Mutating a Minibinder Against a DUF4287 Domain-Containing Protein

A tryptophan projected from a helix of the target, a DUF4287 domain-containing protein, and a 66-residue minibinder gathered a proline-rich loop and its second helix around that ring. The binder's first helix lay across the target's β-strands. Every structure and every gain or loss of binding described here was a computational prediction, and none was checked by experiment.

Target sequence: MRTEAIENGTDRSWAEWLTFFDRIGAASLDHAALARAVEADGQVTGWWAQAVVIHYEQETGRRVEGQVTGGKFAANASKTVPGDLDEGLARWVALVSDDDAFGGVPLDAEPSSSATEKWRYWRCPLADGSRIQVTVSAKDGGKVVVAVQHDRLESAEDRDRWKAYWRERLTGL

Starting binder sequence: SKEEEEELWALEFKARDFIEENYDPNSPEPPASKEAQEKVAAVVQFLSLPEDDKFESFDKMEEVLD

Here is the predicted structure of the unmutated complex.
């Protein structure tokens, strides 16, 4: 049980943590404020403060089990391919250029691309309110990583389905 | 600006990828190194900030994740 790890690491029972959060008015505090309050209590390291807050958010439904960051869910998948940044972006664009939907979900707008010195980006919002960002970055040995982030997903089930979907699509790079 | 938003989104992805590789909410165990513990805590905190505060922290977080 994850609660046991928290209790062992912080030397405080979960019931005591819940009483603490109630006393500080946690329902009106965001993650960063909660973490600062736990750390300011002075009994745990900053690392354990973050772990305690994540667990609190999961238990209270502000964060879904397995989610480590605030907000909705994100599905991540990546593949390393040979070439430079422009070639990596071009491979991704070629893979998806004929699609008017992903996983049965229509595009909400035309995809856009952009670049910085170190990065290439491709972005596409979908009709269900989710969004896709693809980032191309350099890797040693004349390679690049094409990394897909599909975020603003509503559930862990959606994340798992989209992760499997993107892993399969990436095999075609 | 649109370029700043794109860079923030990419940094957020790197941060989320780092957390996925370095933190397991199902079995939280602090890394042995104090430096590594501080790095994980800083990245989690960054992802939790409002967008304006993320812009203020951008350069520092980029260094942390570099």
């Amino acid at each position: 049980m994850r609660t046991e790890a928290i209790e062992n690491g912080t030397d405080r029972s979960w019931a005591e943590w819940l009483t603490f959060f109630d006393r500080i008015g946690a329902a009106s505090l965001d993650h960063a404020a909660l973490a600062r309050a736990v750390e300011a209590d002075g009994q745990v390291t900053g690392w354990w403060a973050q772990a305690v807050v994540i667990h609190y958010e999961q238990e209270t439904g502000r964060r879904v089990e397995g989610q480590v960051t605030g907000g909705k869910f994100a599905a991540n998948a990546s593949k390393t391919v040979p070439g430079d940044l422009d070639e990596g972006l071009a491979r991704w664009v070629a893979l998806v250029s004929d699609d008017d939907a992903f996983g049965g979900v229509p595009l909400d707008a035309e995809p856009s691309s952009s670049a910085t010195e170190k990065w290439r980006y491709w972005r596409c919002p979908l009709a269900d309110g989710s969004r896709i960002q693809v980032t191309v970055s350099a890797k040693d040995g004349g390679k690049v990583v094409v990394a897909v982030q599909h975020d603003r997903l509503e559930s862990a089930e959606d994340r798992d389905r989209w992760k499997a979907y993107w892993r399969e699509r990436l095999t075609g790079l | 600006s649109k370029e700043e938003e794109e860079e923030l989104w990419a940094l957020e992805f790197k941060a989320r990828d780092f957390i996925e590789e370095n933190y397991d909410p199902n079995s939280p165990e602090p890394p042995a190194s104090k430096e590594a513990q501080e790095k994980v805590a800083a990245v989690v905190q960054f992802l939790s900030l409002p967008e304006d505060d993320k812009f203020e922290s951008f350069d520092k977080m980029e260094e942390v994740l570099d």

All mutations were made in the binder. Each candidate was built from the working design, the best one up to that point, and compared with it.

1. Q45L, in the second helix, was strongly disfavored by the calculation. Gln45 had formed hydrogen bonds with the target's Gln50 and the backbone of its Ala32. Leucine still touched Ala32, but a hydrocarbon side chain cannot make such bonds, which suggested that the amide mattered here.

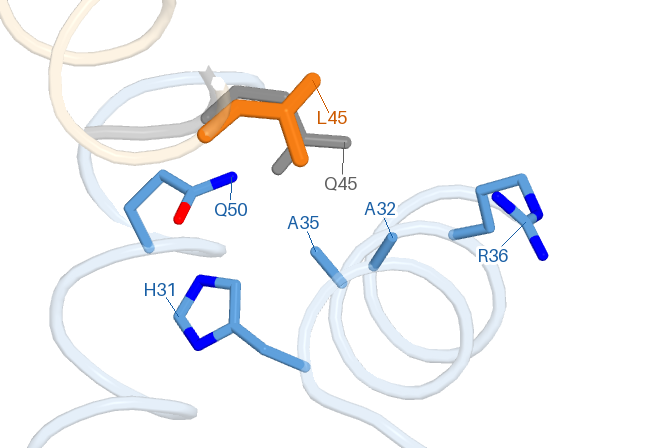
Q45L, with the old side chain in gray, the new one in orange and target residues, including Ala32 and Gln50, in blue. In every panel, a dashed line is a polar contact in that particular model; only those that persist from model to model count as bonds in the text.

2. The loop mutation Y23L was predicted to be strongly deleterious. Tyr23 had rested against Trp47, Ala51 and Ile54 of the target, whereas leucine could not be placed with confidence. The smaller side chain probably could not cover this hydrophobic patch as the ring had.

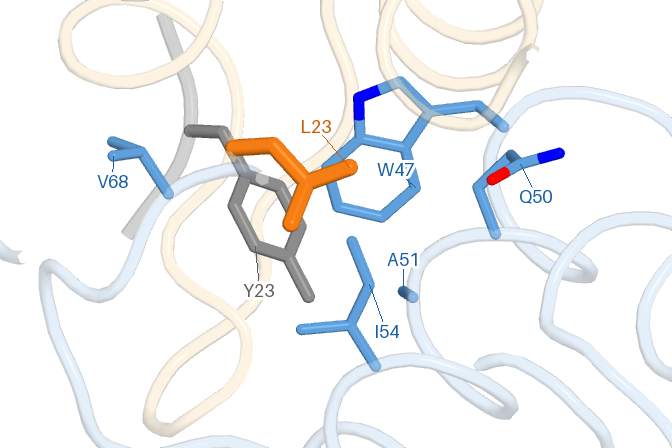
Y23L beside target residues Trp47, Ala51 and Ile54.

3. F13I, in the first helix, was favored by the calculation. Phenylalanine had touched the target's Asn76, Ala147 and Gln149, and isoleucine kept only Gln149. Nearby, however, binder Leu11 and Lys14 gained contacts with target Trp119 and Ser137, respectively, and binder Asp17 formed a hydrogen bond to target Ser78. Although some contacts were lost elsewhere, a smaller residue may have let the helix settle better on the strands. F13I entered the working design.

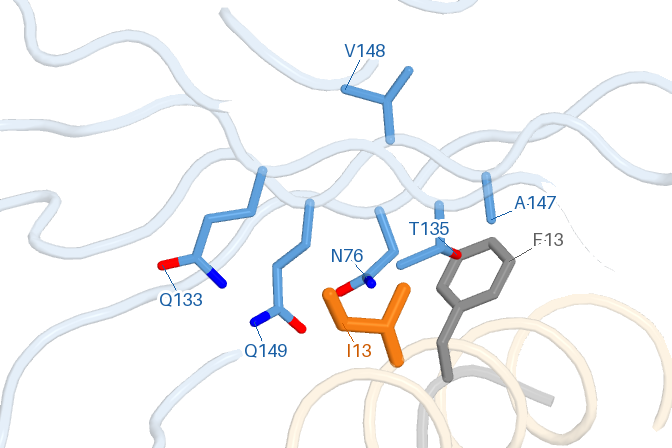
F13I facing target residues Asn76, Ala147 and Gln149.

4. Together, A10L, P28F and S48Q were strongly disfavored. In the first helix, Leu10 kept alanine's contact with target Trp119 but lost Tyr121. In the loop, Phe28 reached the target's Arg2, Ile6 and Ala51 but gave up proline's contact with Trp47. Binder Gln48 stayed against target His31 and added a hydrogen bond to Arg63. The new contacts may have come at the expense of a close fit against the aromatic residues, though no single mutation could be blamed.

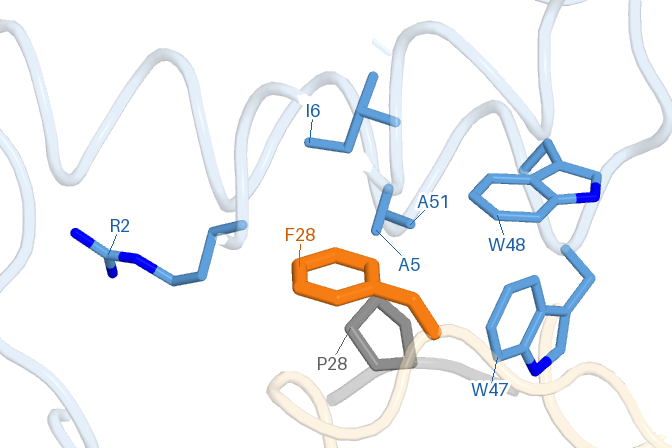
P28F among target residues Arg2, Ala5, Ile6, Trp47 and Trp48.

5. A candidate carrying I13Y, N26W and P28D was disfavored by the calculation. Tyr13 touched target Gln149 as isoleucine had, and Trp26 lay against target Glu65, which asparagine had only grazed. Asp28 formed a salt bridge with the target's Arg2 but left Trp47 and Trp48. The contacts with target Ser78 and Ser137 that had accompanied F13I also disappeared, possibly because a large ring had returned to position 13.

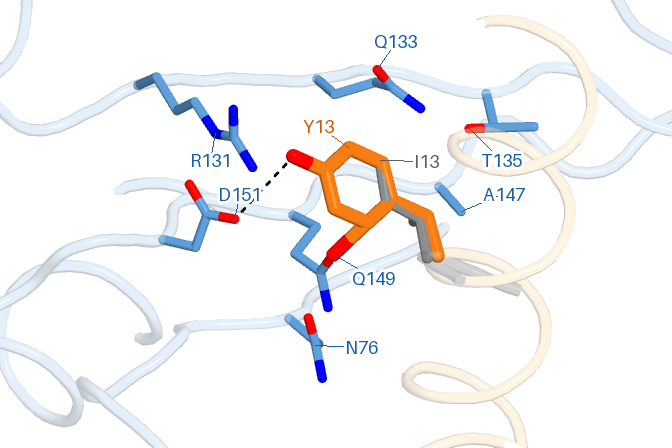
I13Y near target residues Gln133, Ala147 and Gln149.

6. P31E was predicted to be strongly deleterious. The binder's loop proline had lain against target Trp47, and glutamate took no well-defined position. Proline offers an aromatic ring a nonpolar face and also restrains the backbone, and the flexible, charged replacement probably did neither.

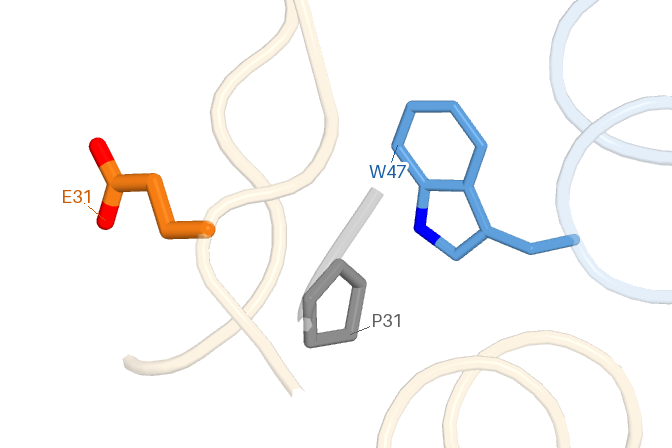
P31E next to target Trp47.

7. The calculation strongly disfavored the pair E7T and E62K. Binder position 7 made only glancing contact before and after. In the third helix, Glu62 had formed a salt bridge with target Lys118, and lysine put a like charge there instead. Repulsion was a plausible cause, although the charge reversal was not tested alone.

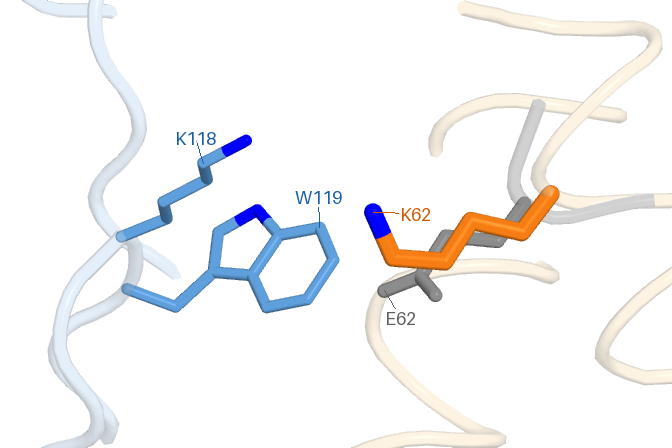
E62K with target residues Lys118 and Trp119.

8. Combining E7I, Y23S and P28R was predicted to be strongly deleterious. Ile7 made firmer contact with target Thr116. Ser23, however, exchanged tyrosine's hydrophobic contacts for a backbone hydrogen bond with target Trp47, and Arg28 merely brushed the target where proline had fitted against Ala5, Trp47 and Trp48. The loss of loop packing seemed the likeliest explanation.

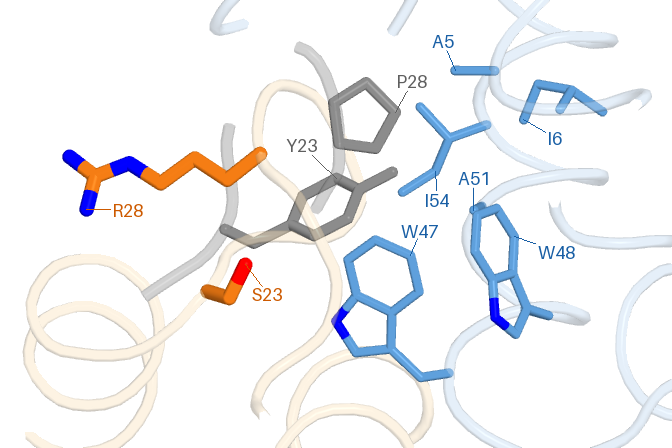
P28R and Y23S around target residues Trp47, Trp48, Ala51 and Ile54.

9. K14Y with V44H was predicted to be beneficial. Tyr14 lost lysine's hydrogen bond to target Ser137 but stayed against that residue and Trp119, and it also reached Val145. His44 touched the target's Gln50 and Ile54, as valine had, while binder Ile13 gained contacts with target Gln133 and Thr135. Broader packing along the strands may have helped, but the mutations were not separated. Both joined the working design.

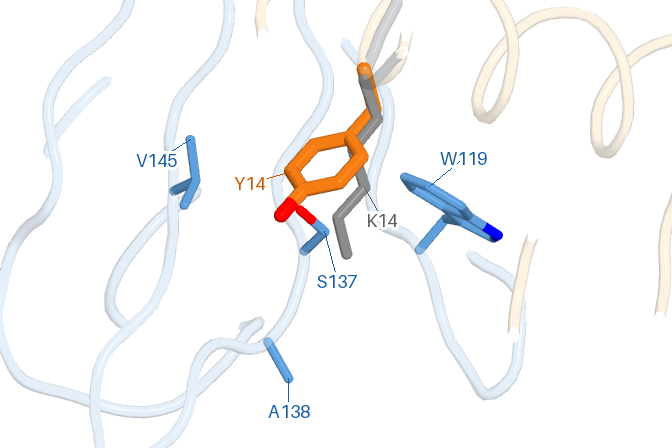
K14Y beside target residues Trp119, Ser137 and Val145.

10. E7Y and D17H, both in the first helix, were jointly disfavored. Tyr7 leaned on target Trp119 where glutamate had touched Thr116. His17 preserved the hydrogen bond to target Ser78 and packed against Ser78 and Val145 in place of Ala147. The cost may have arisen elsewhere, since binder Glu62 lost its hydrogen bond to Trp119 and binder Glu20 its salt bridge with target Arg159.

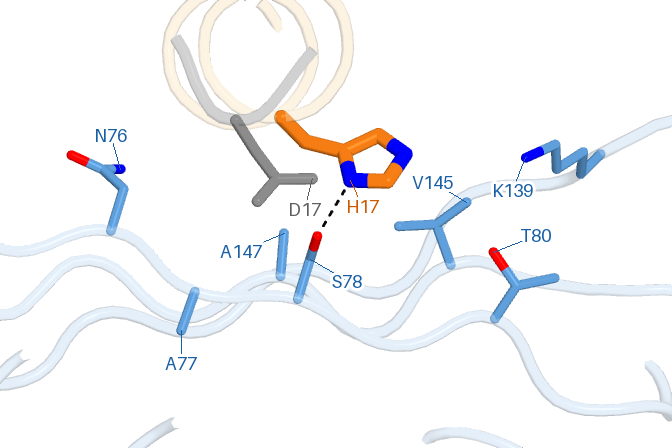
D17H near target residues Ser78, Val145 and Ala147.

11. The combination of W9F, I13N and H44V was predicted to be deleterious. Phe9 touched target Gln133 instead of Arg131, and Val44 kept target Gln50 but lost Ile54. Asn13 formed a hydrogen bond to the backbone of target Ala147 while giving up isoleucine's packing across Gln133, Thr135, Ala147 and Gln149. That was probably a poor exchange, though its share of the outcome was unknown.

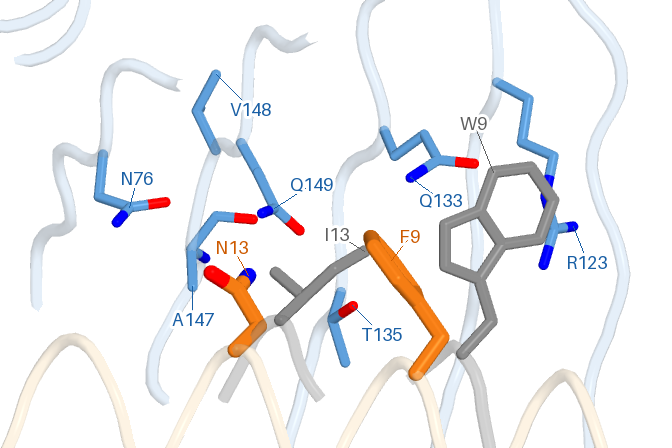
I13N and W9F over target residues Arg123, Gln133, Thr135, Ala147 and Gln149.

12. On its own, E7F was strongly disfavored by the calculation. As with tyrosine, the contact moved from target Thr116 to Trp119. Binder Glu62 again lost its hydrogen bond to Trp119, and binder Glu20 its salt bridge with target Arg159. The recurrence suggested that an aromatic ring here disturbed polar contacts elsewhere in the interface.

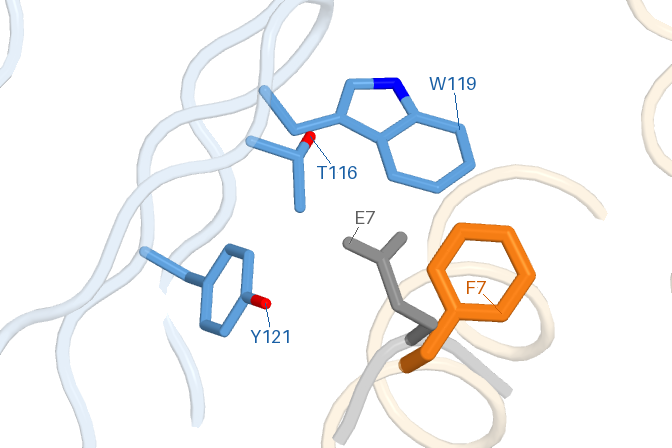
E7F with target residues Thr116, Trp119 and Tyr121.

13. H44I was predicted to be about neutral and was not retained. Isoleucine met the same target residues as histidine, Gln50 and Ile54. This second-helix position therefore appeared to supply packing that did not depend on the imidazole ring.

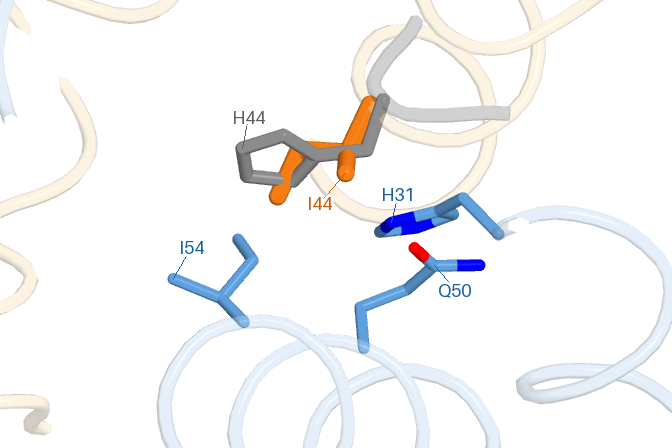
H44I facing target residues His31, Gln50 and Ile54.

14. The calculation disfavored E6Q, in the first helix. Glu6 had lain against the target's Tyr121 and formed a salt bridge with Arg123. Glutamine hydrogen-bonded to Tyr121 but no longer engaged Arg123. Because the side chains are similar in size, the result pointed to the value of the negative charge.

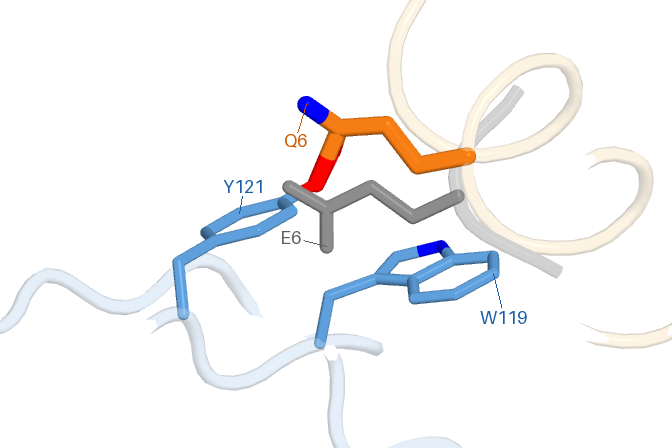
E6Q near target Trp119 and Tyr121, with the old binder superimposed on the new pose.

15. D17E together with Q45M was predicted to be deleterious. The longer Glu17 lost aspartate's hydrogen bond to target Ser78 and only skimmed the strands. Met45 touched the target's Ala32, Arg36 and Gln50 but, like leucine earlier, lacked glutamine's hydrogen bonds. Either loss of polar contact could have contributed.

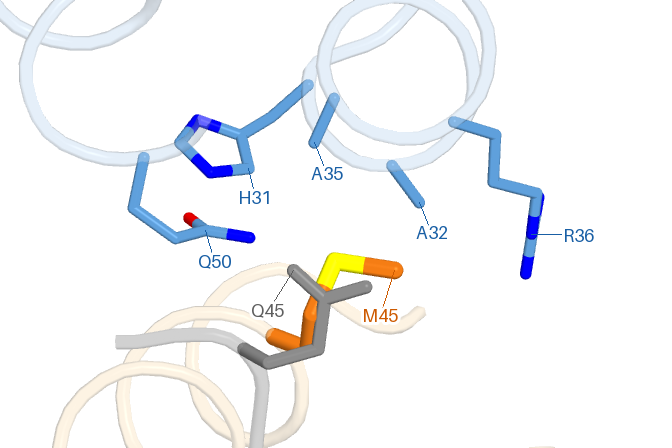
Q45M among target residues Ala32, Arg36 and Gln50.

16. P31E, repeated in the working design that now carried Tyr14 and His44, was again strongly disfavored. Glutamate made no lasting contact in place of proline's with target Trp47, and binder Pro28 also came away from that ring. Pro31 may thus have helped to position the rest of the loop.

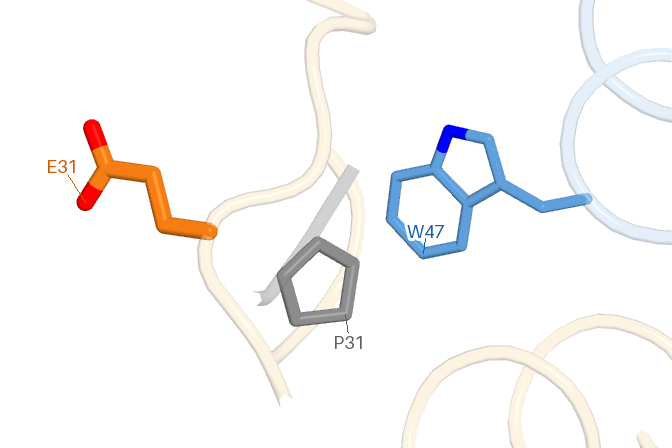
P31E and the side chain of target Trp47.

17. A candidate with Y14R, D17A and D66N was favored by the calculation. Arg14 kept tyrosine's contacts with target Trp119 and Val145 and added hydrogen bonds to Ser137 and the backbone of Ala138, despite the like charge of target Lys139 nearby. Arginine can pack with its long stem while bonding through its tip. Ala17 gave up the hydrogen bond to target Ser78 and rested on Ala77. At the binder's C-terminus, where aspartate had found no steady partner, Asn66 formed hydrogen bonds with target Asp140, including one between the backbones, perhaps because the charges no longer repelled. The credit could not be divided, and all three mutations entered the working design.

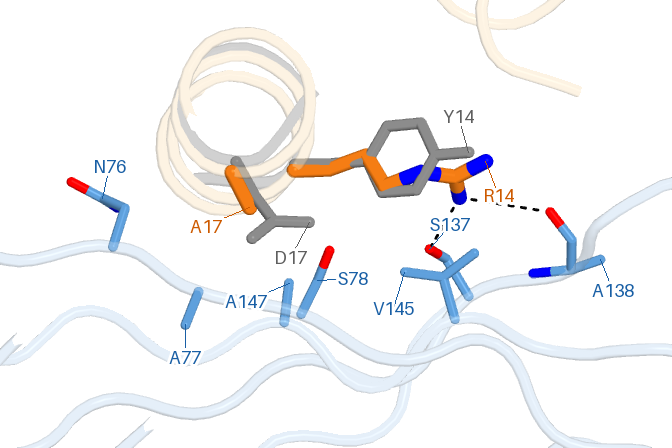
Y14R and D17A beside target residues Ala77, Ser78, Ser137, Ala138 and Val145.

18. E20D with H44I was predicted to be about neutral, so the working design stood. Asp20 preserved glutamate's salt bridges with the target's Arg159 and Lys163 and formed another with Arg167, while losing contact with Asn76. Ile44 again matched histidine's contacts. This basic patch of the target seemed to accept either acidic side chain.

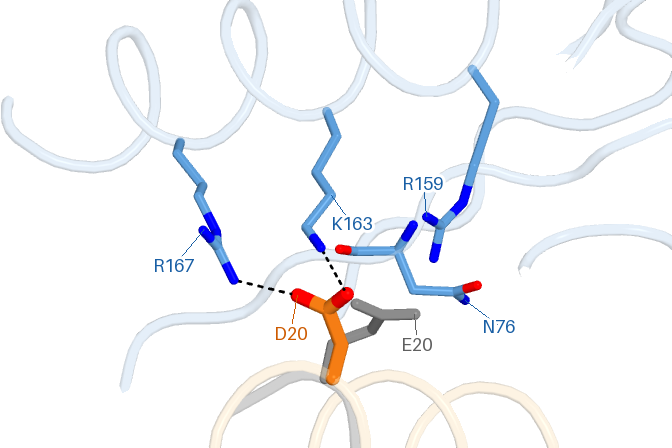
E20D facing target residues Arg159, Lys163 and Arg167.

19. W9F alone was neither clearly favored nor disfavored, and it was not kept. Trp9 had spanned the target's Tyr121, Arg123, Gln133 and Thr135, whereas phenylalanine touched only Gln133. The contacts did not explain why this loss was tolerated. The result did hint that W9F had not been the main liability in candidate 11.

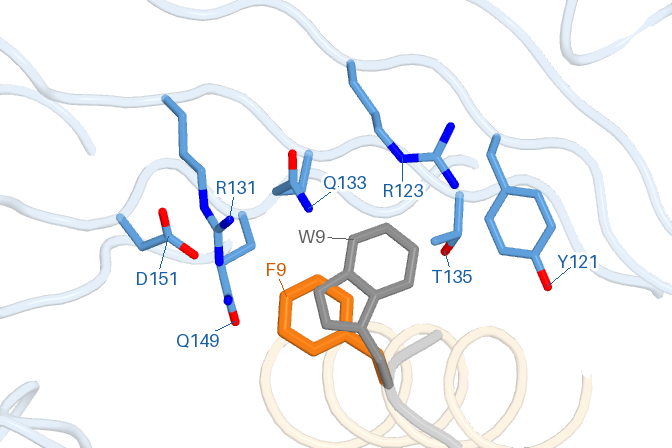
W9F over target residues Tyr121, Arg123, Gln133 and Thr135.

Candidate 17 was the best design overall. It differed from the start by F13I, K14R, D17A, V44H and D66N, was strongly favored over it by the calculation, and had a confidently predicted interface.

Final binder sequence: SKEEEEELWALEIRARAFIEENYDPNSPEPPASKEAQEKVAAVHQFLSLPEDDKFESFDKMEEVLN

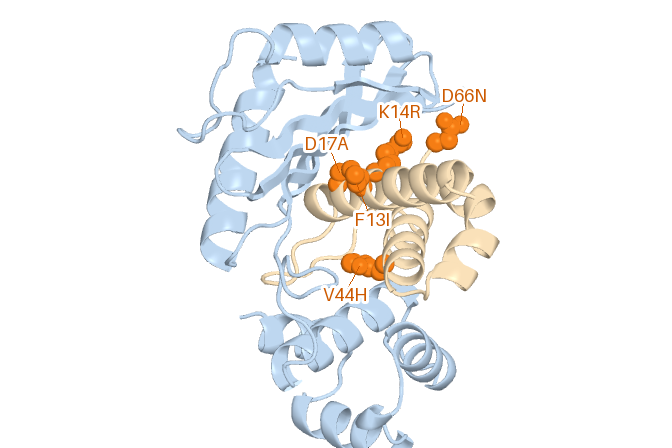
The final complex, with the target in pale blue, the binder in pale orange and the side chains that differ from the start as orange spheres.

On the target's helices, the predictions favored enclosing Trp47 with the binder's aromatic Tyr23 and rigid Pro31. Pro28 probably belonged with them, although it was replaced only in combinations. Binder position 45 did best with a hydrogen-bonding glutamine, while position 44 accepted histidine or isoleucine.

Along the target's strands, the predictions favored a compact hydrophobic isoleucine at binder position 13 and, as a group, Arg14, Ala17 and Asn66. Position 9 tolerated either tryptophan or phenylalanine. The favored designs also kept acidic binder residues opposite the target's basic ones: Glu6 at Arg123, Glu62 at Lys118, and Glu20, for which aspartate served about as well, at Arg159 and Lys163. The predictions argued against charged replacements for the binder's Pro28 and Pro31, aromatic rings at position 7, hydrophobic residues at position 45, and removing or reversing the charges of Glu6 and Glu62.